Interviewer: A tryptophan on a strand, with tyrosines for company, marks this site on a nuclear transport factor 2 family protein from Flavobacteriales.

The target: MKKLFILFFLTAFIACQSPAPDAVSEENQAKFEQQIESFRTFAKGFNAEDMDLTMSVVSESVQWSPPYYNGGELLNYEDFQSAVQGYFDNFDNIFFSEGEGPNMNPDADPNANSAYWSGSLYSSATPSSEPNGLRVYGVWKWKHTETGAEGGNKWYGLINFGDDGKITGFSDWMDVNGMSVQIENFVNNN

The starting minibinder, 66 residues long: SIPPGLLPFAVQLFFLKAIAKSKSKRGEMSPEDIEEFEELLEELEEAETNEERQEILQEMQEVVNR

Computed backbone of the complex, before any changes:
Amino acid sequence: MKKLFILFFLTAFIACQSPAPDAVSEENQAKFEQQIESFRTFAKGFNAEDMDLTMSVVSESVQWSPPYYNGGELLNYEDFQSAVQGYFDNFDNIFFSEGEGPNMNPDADPNANSAYWSGSLYSSATPSSEPNGLRVYGVWKWKHTETGAEGGNKWYGLINFGDDGKITGFSDWMDVNGMSVQIENFVNNN
Amino acid sequence: SIPPGLLPFAVQLFFLKAIAKSKSKRGEMSPEDIEEFEELLEELEEAETNEERQEILQEMQEVVNR
């Protein structure tokens, strides 16, 4: 009776253990965190207007899809660096505010933001938790050097990485003309 | 400085100038394309309507992507 009851309890605990959900492996979690830190380094480079720091996480083989429609044309490392220099020449106090919109995981972390995503469903048939690209959401805040206009861009980045942990693909979205309109509105009101 | 009529296009223009500069330094724009881009930039500064400005900016992008 006691031995049968103990066996039934052990069997019930085993039977109540679902197969583990598809957990993110320690390797994939570490890869995801490394990708986040690479982007944070890039953003720190922008904040400091430090070209060496900014480009330290960018592969010389990078392919850039710019935030304006470019007919589907990809730009290279030198083009990307020229655009970064243009940002430094024309804007000050450039800061990436991580996340925009509601907290998508309030029950697990009430202070979570929605800034960094990886390992999600695709239009492909195979969902994955592998960090096969970083998705970045937030707001780039800035001051326009010439006019003193302060503004912000709601921004999305799809970022790929090579085996060395450097950015090999950078595709971003923002309201490019909306940025210019913020500058114009400041000039017209001051 | 940015002419007031170009303020709504300031960021788009900055991208085009940055890419044109990069490609020119690499020899990826012919002398003829560089000259055409510079002529379009002068035309852009003289344009009187936003429709004209957008058409010129589109032509500048086509030159840069040639």
């Amino acid at each position: 009776m006691k031995k049968l009851f103990i066996l039934f309890f052990l069997t019930a605990f085993i039977a109540c253990q679902s197969p583990a959900p598809d957990a993110v492996s320690e390797e994939n979690q570490a890869k995801f965190e490394q990708q986040i830190e690479s982007f944070r380094t890039f953003a720190k480079g922008f904040n400091a207007e430090d070209m060496d720091l900014t480009m330290s996480v960018v592969s010389e083989s990078v392919q850039w899809s710019p935030p304006y429609y470019n007919g589907g044309e990809l730009l290279n490392y030198e083009d990307f660096q020229s655009a970064v220099q243009g940002y430094f020449d024309n804007f000050d106090n450039i800061f990436f505010s991580e996340g925009e919109g509601p907290n998508m995981n309030p029950d697990a972390d009430p202070n979570a933001n929605s800034a960094y995503w990886s390992g999600s469903l695709y239009s492909s048939a195979t969902p994955s938790s592998e960090p096969n690209g970083l998705r970045v959401y937030g707001v780039w805040k800035w001051k326009h050097t010439e006019t003193g206009a302060e503004g912000g861009n709601k921004w999305y980045g799809l970022i790929n990485f090579g085996d060395d942990g450097k950015i090999t693909g950078f595709s971003d979205w923002m309201d490019v003309n909306g940025m210019s309109v913020q500058i114009e509105n400041f000039v017209n009101n001051n | 400085s940015i002419p007031p009529g170009l303020l709504p296009f300031a960021v788009q223009l900055f991208f085009l100038k940055a890419i044109a500069k990069s490609k020119s330094k690499r020899g990826e724009m012919s002398p003829e394309d560089i000259e055409e881009f510079e002529e379009l930039l002068e035309e852009l500064e003289e344009a009187e309507t936003n429709e004209e400005r957008q058409e010129i900016l589109q032509e500048m992008q086509e030159v840069v992507n040639r």

How does it sit?

Designer: Its first helix lies across the target's Trp64, Tyr68 and Tyr87, with its opening loop and third helix also making contact. Structures and binding effects here are all computed, not measured, and may be mistaken. Each trial mutates the template, the best design so far.

Interviewer: What does lysine in place of Ala10 do to the strength of the complex?

Designer: It is predicted to weaken it greatly. Ala10, in the first helix, hydrogen-bonds through its backbone to the target's Ser180. With lysine, no reliable binding arrangement emerges. A positive charge may be unwelcome here.

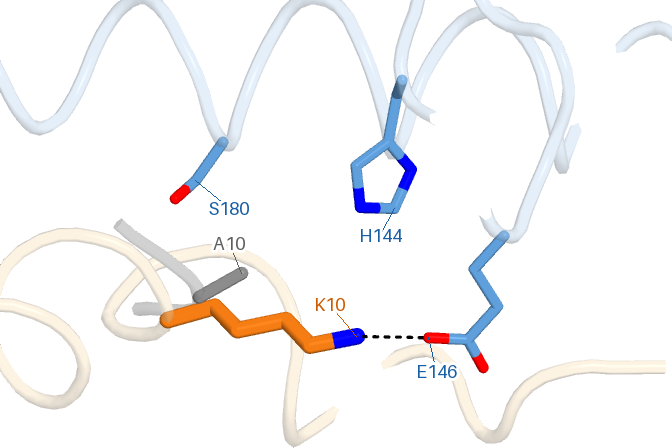
Lysine (orange) in place of Ala10 (gray), with the target's His144, Glu146 and Ser180 in blue. These views use one predicted model apiece and draw its polar contacts as dashes; some don't hold up in repeat predictions, and the text doesn't count them.

Interviewer: Is binding preserved, improved or reduced with histidine in place of Ile2?

Designer: Sharply reduced, by prediction. In the opening loop, Ile2 makes a backbone hydrogen bond to the target's Glu146, which histidine only grazes. The binder's Val11 also loses its packing against the target's Ser180, so the loop may help seat the helix.

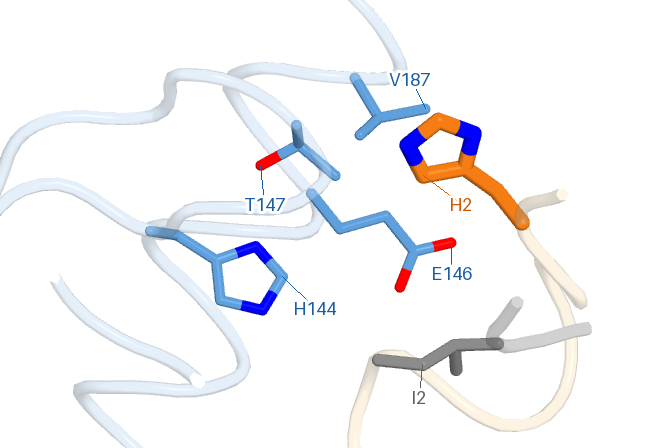
Histidine in place of Ile2, with the target's His144, Glu146, Thr147 and Val187.

Interviewer: Would glutamine in place of Phe14 make the binder better?

Designer: Probably not; it looks far worse. This first-helix ring rests against the target's Gly86 and Tyr87, and the variant has no dependable modelled placement. Glycine leaves a flat patch that a polar amide presumably covers poorly.

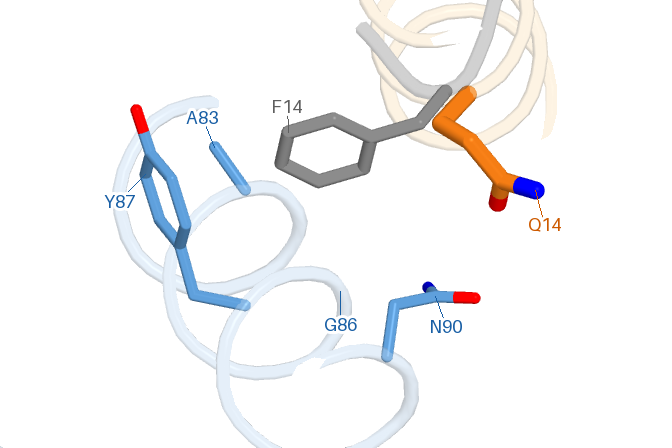
Glutamine in place of Phe14, overlaid on the earlier design's pose, with the target's Gly86, Tyr87 and Asn90.

Interviewer: With serine in place of Gln61, is binding stronger or weaker?

Designer: Much weaker, as modelled. From the third helix, Gln61 leans on the target's Tyr68 and hydrogen-bonds to the backbone of Tyr69. Serine, probably too short, holds no lasting contact. The binder's Asn65 loses its bond to the target's Asn70 too, and a new salt bridge from binder Lys23 to target Glu73 doesn't compensate.

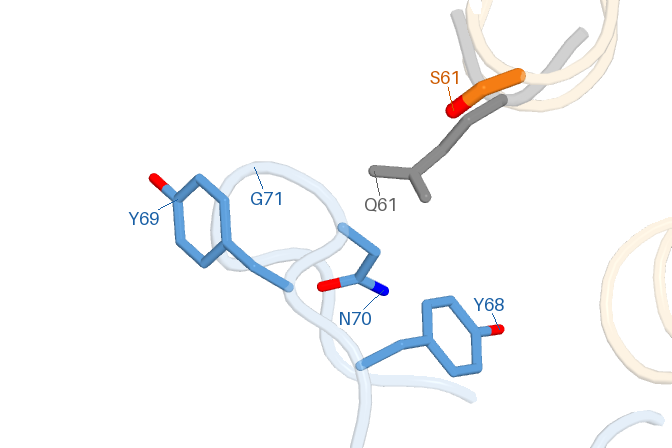
Serine in place of Gln61, with the target's Tyr68, Tyr69 and Asn70.

Interviewer: Suppose the template acquires lysine in place of Asn65. Which way does binding move?

Designer: Steeply downward, most likely. Asparagine's hydrogen bond to the target's Asn70 gives way to glancing contacts along that loop, and the binder's Gln61 comes off the target's Tyr68. The Lys23 salt bridge appears again, to no avail. These third-helix amides seem to support each other.

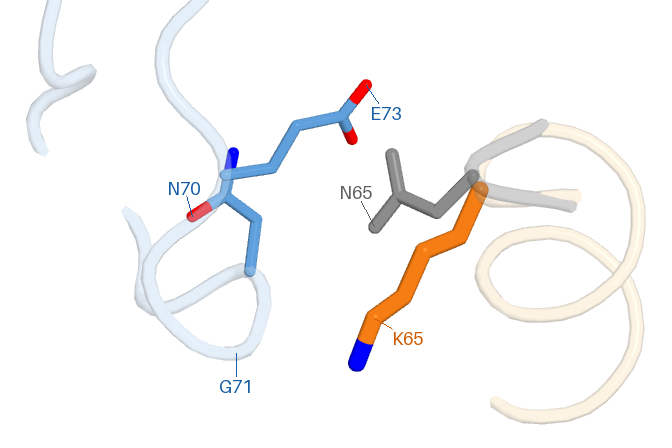
Lysine in place of Asn65, with the target's Asn70, Gly71 and Glu73.

Interviewer: Is asparagine in place of Phe15 an improvement over the template?

Designer: No, it's a big predicted step backward. Phe15 reaches from the first helix in among the target's Trp64, Pro67, Tyr68, Tyr87, Met174 and Val176. With asparagine, the binder finds no convincing position. A small polar group would leave this greasy pocket largely empty.

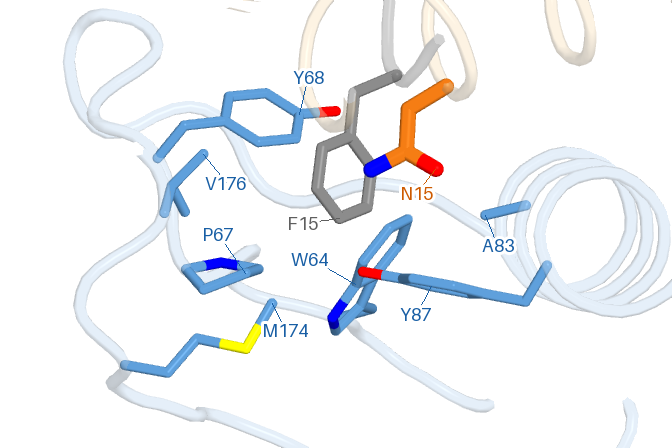
Asparagine in place of Phe15, with the target's Trp64, Pro67, Tyr68, Tyr87, Met174 and Val176.

Interviewer: What does arginine in place of Pro8 do to the complex?

Designer: It strengthens it, in the prediction. The loop's proline simply rests against the target's Glu184. Arginine keeps that contact and adds a salt bridge to it, packing against Val181 and a backbone hydrogen bond to Ser180. The binder's Ile2 also nestles against the target's Glu146. A long stem with a positive tip plausibly suits a valine beside an acid. This variant becomes the template.

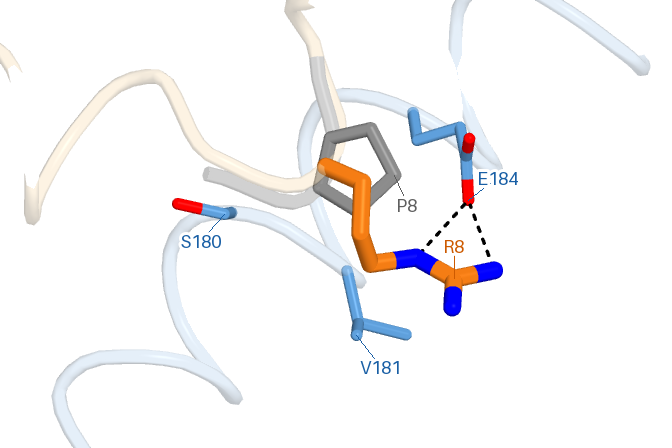
Arginine in place of Pro8, with the target's Ser180, Val181 and Glu184.

Interviewer: Does methionine in place of Phe14 preserve, improve or reduce binding?

Designer: Predicted binding improves. Methionine still covers the target's Gly86 and Tyr87 and extends to Asn90, while the binder's Phe15 gains the target's Ala83. Arg8's backbone bond is lost, along with some packing by the binder's Ile2 and Val11. Since glutamine is similar in length, I infer that nonpolar character matters here, with no ring required. Met14 joins Arg8 in the template.

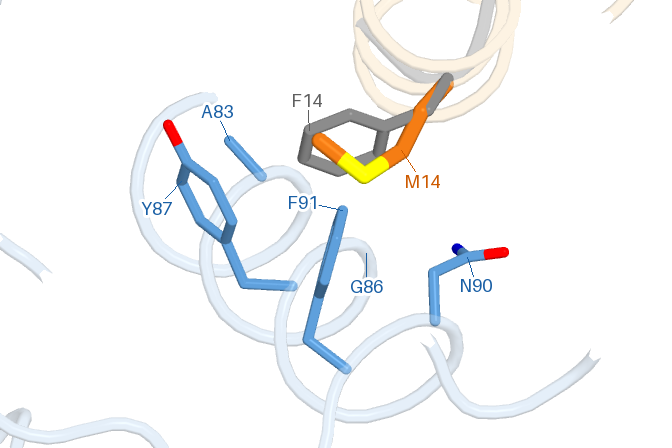
Methionine in place of Phe14, with the target's Ala83, Gly86, Tyr87 and Asn90.

Interviewer: Would glutamine in place of Phe9 make a better binder?

Designer: Probably not; it looks worse. Both side chains, at this loop position, only brush the target's Ser180, so the contacts don't explain the drop.

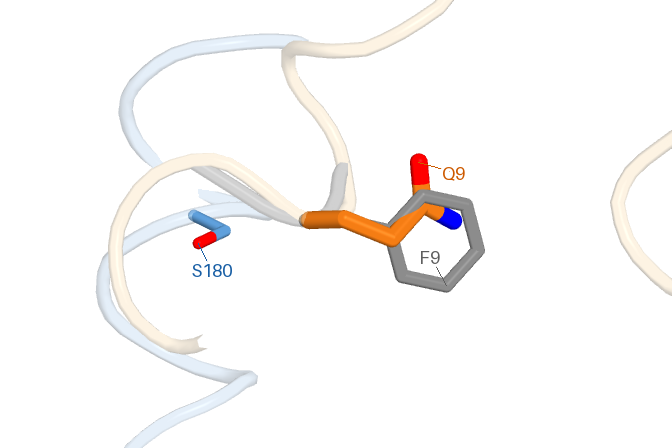
Glutamine in place of Phe9, with the target's Ser180.

Interviewer: Stronger or weaker with threonine in place of Arg26?

Designer: Neither; the predictions are about equal. Late in the first helix, Arg26 hydrogen-bonds to the target's Asn76, lies against Glu78 and forms a salt bridge with Asp79. Threonine keeps only Glu78. However, the binder's Lys23 picks up Asp79 and its Glu28 picks up Asn76, which may cover the loss. The template keeps arginine.

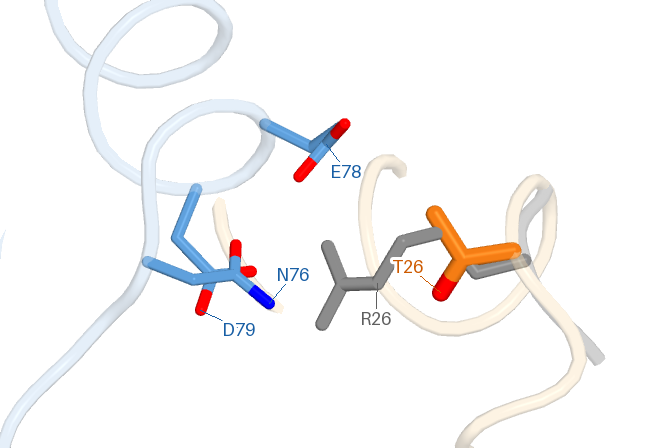
Threonine in place of Arg26, with the target's Asn76, Glu78 and Asp79.

Interviewer: If the template takes tyrosine in place of Val11, where does binding go?

Designer: Downward, most likely. This first-helix valine sits against the target's Val176 and Met179. Tyrosine keeps those, adds Tyr68 and Met174, and both packs against and hydrogen-bonds to Tyr87. But the binder's Phe15 loses the target's Pro67, Ala83 and Tyr87. The new ring appears to compete for Phe15's pocket, at a cost that outweighs the extra contacts.

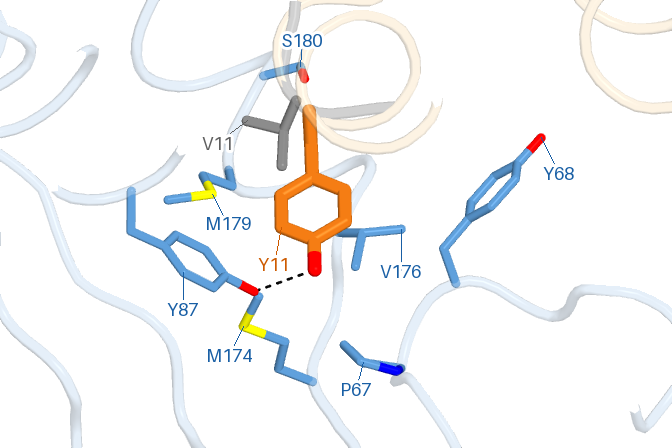
Tyrosine in place of Val11, with the target's Tyr68, Tyr87, Met174, Val176 and Met179.

Interviewer: Does tyrosine in place of Ile19 improve on the template?

Designer: No, it's a long step backward in the prediction. Ile19, on the first helix, fits against the target's Leu75 and Asp79. Tyrosine keeps Leu75 but trades Asp79 for Trp64 and Pro66. Despite gains elsewhere, binder Phe15 loses target Ala83, and binder Asn65 its bond to target Asn70. The bulk may nudge the binder out of place.

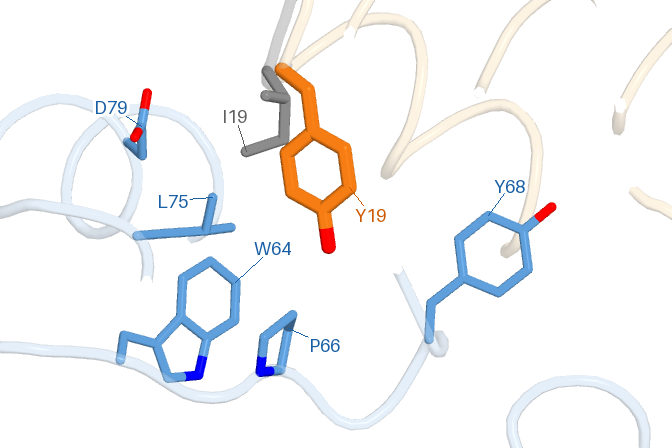
Tyrosine in place of Ile19, with the target's Trp64, Pro66, Leu75 and Asp79.

Interviewer: How does glutamate in place of Ala10 affect the strength of the complex?

Designer: Nothing notable is predicted, so alanine stays. The backbone bond to the target's Ser180 survives, and glutamate adds a hydrogen bond to His144. There is evidently room for a longer side chain, which suggests lysine's trouble lies in its charge, though that trial uses an earlier template.

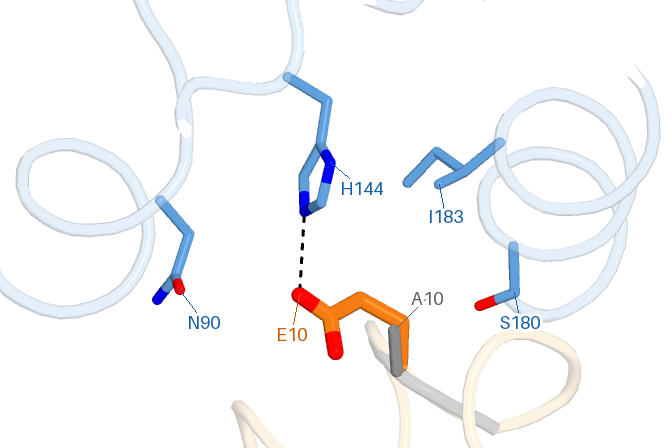
Glutamate in place of Ala10, with the target's His144, Ser180 and Ile183.

Interviewer: With histidine in place of Arg26, is binding preserved, improved or reduced?

Designer: Preserved, as computed. Like threonine, histidine keeps only the target's Glu78, while the binder's Lys23 and Glu28 take over Asp79 and Asn76. Arginine stays, but looks replaceable.

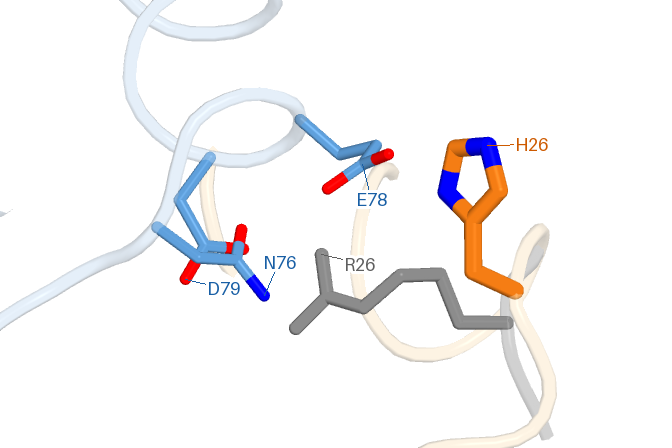
Histidine in place of Arg26, with the target's Asn76, Glu78 and Asp79.

Interviewer: Would methionine in place of Leu7 make the binder better?

Designer: Probably not; it looks unchanged. From the opening loop, leucine lies against the target's Glu184 and Val187. Methionine keeps Glu184 and exchanges Val187 for Ile183, apparently an even trade of nonpolar contacts. Leucine stays.

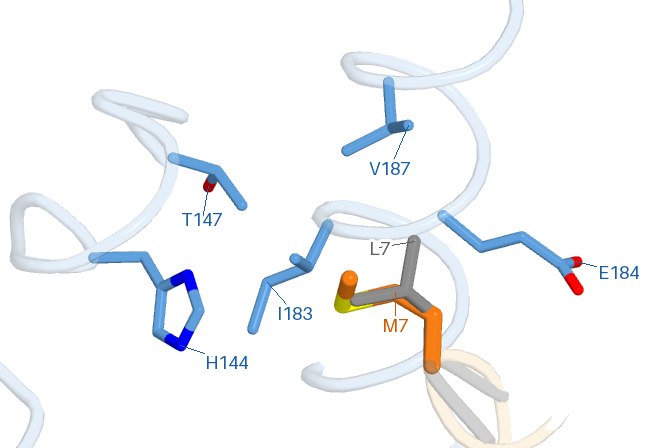
Methionine in place of Leu7, with the target's Ile183, Glu184 and Val187.

Interviewer: Which design comes out best overall?

Designer: The one with arginine in place of Pro8 and methionine in place of Phe14. Its interface is confidently modelled, and it is predicted to bind far better than the starting design.

Its sequence: SIPPGLLRFAVQLMFLKAIAKSKSKRGEMSPEDIEEFEELLEELEEAETNEERQEILQEMQEVVNR

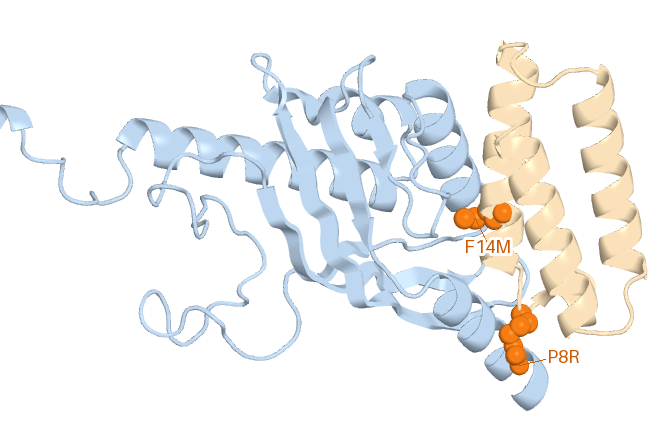
The whole final complex, with the target pale blue, the binder pale orange and the changed side chains, Arg8 and Met14, as orange spheres.

Interviewer: What does this target want from a binder?

Designer: The predictions favor a nonpolar center on the first helix: phenylalanine at 15 for the target's Trp64 pocket, methionine at 14 over its Gly86 and Tyr87, and compact valine and isoleucine at 11 and 19. Around that, they favor arginine at 8 facing the target's Glu184, isoleucine at 2, phenylalanine at 9, and the amides Gln61 and Asn65 along the target's Tyr68 loop. Binder positions 7 and 26 look more forgiving, and 10 accepts alanine or glutamate. The predictions warn against polar amides at 9, 14 or 15, histidine at 2, lysine at 10 or 65, a short side chain at 61, and bulky rings at 11 or 19 that disturb Phe15's fit.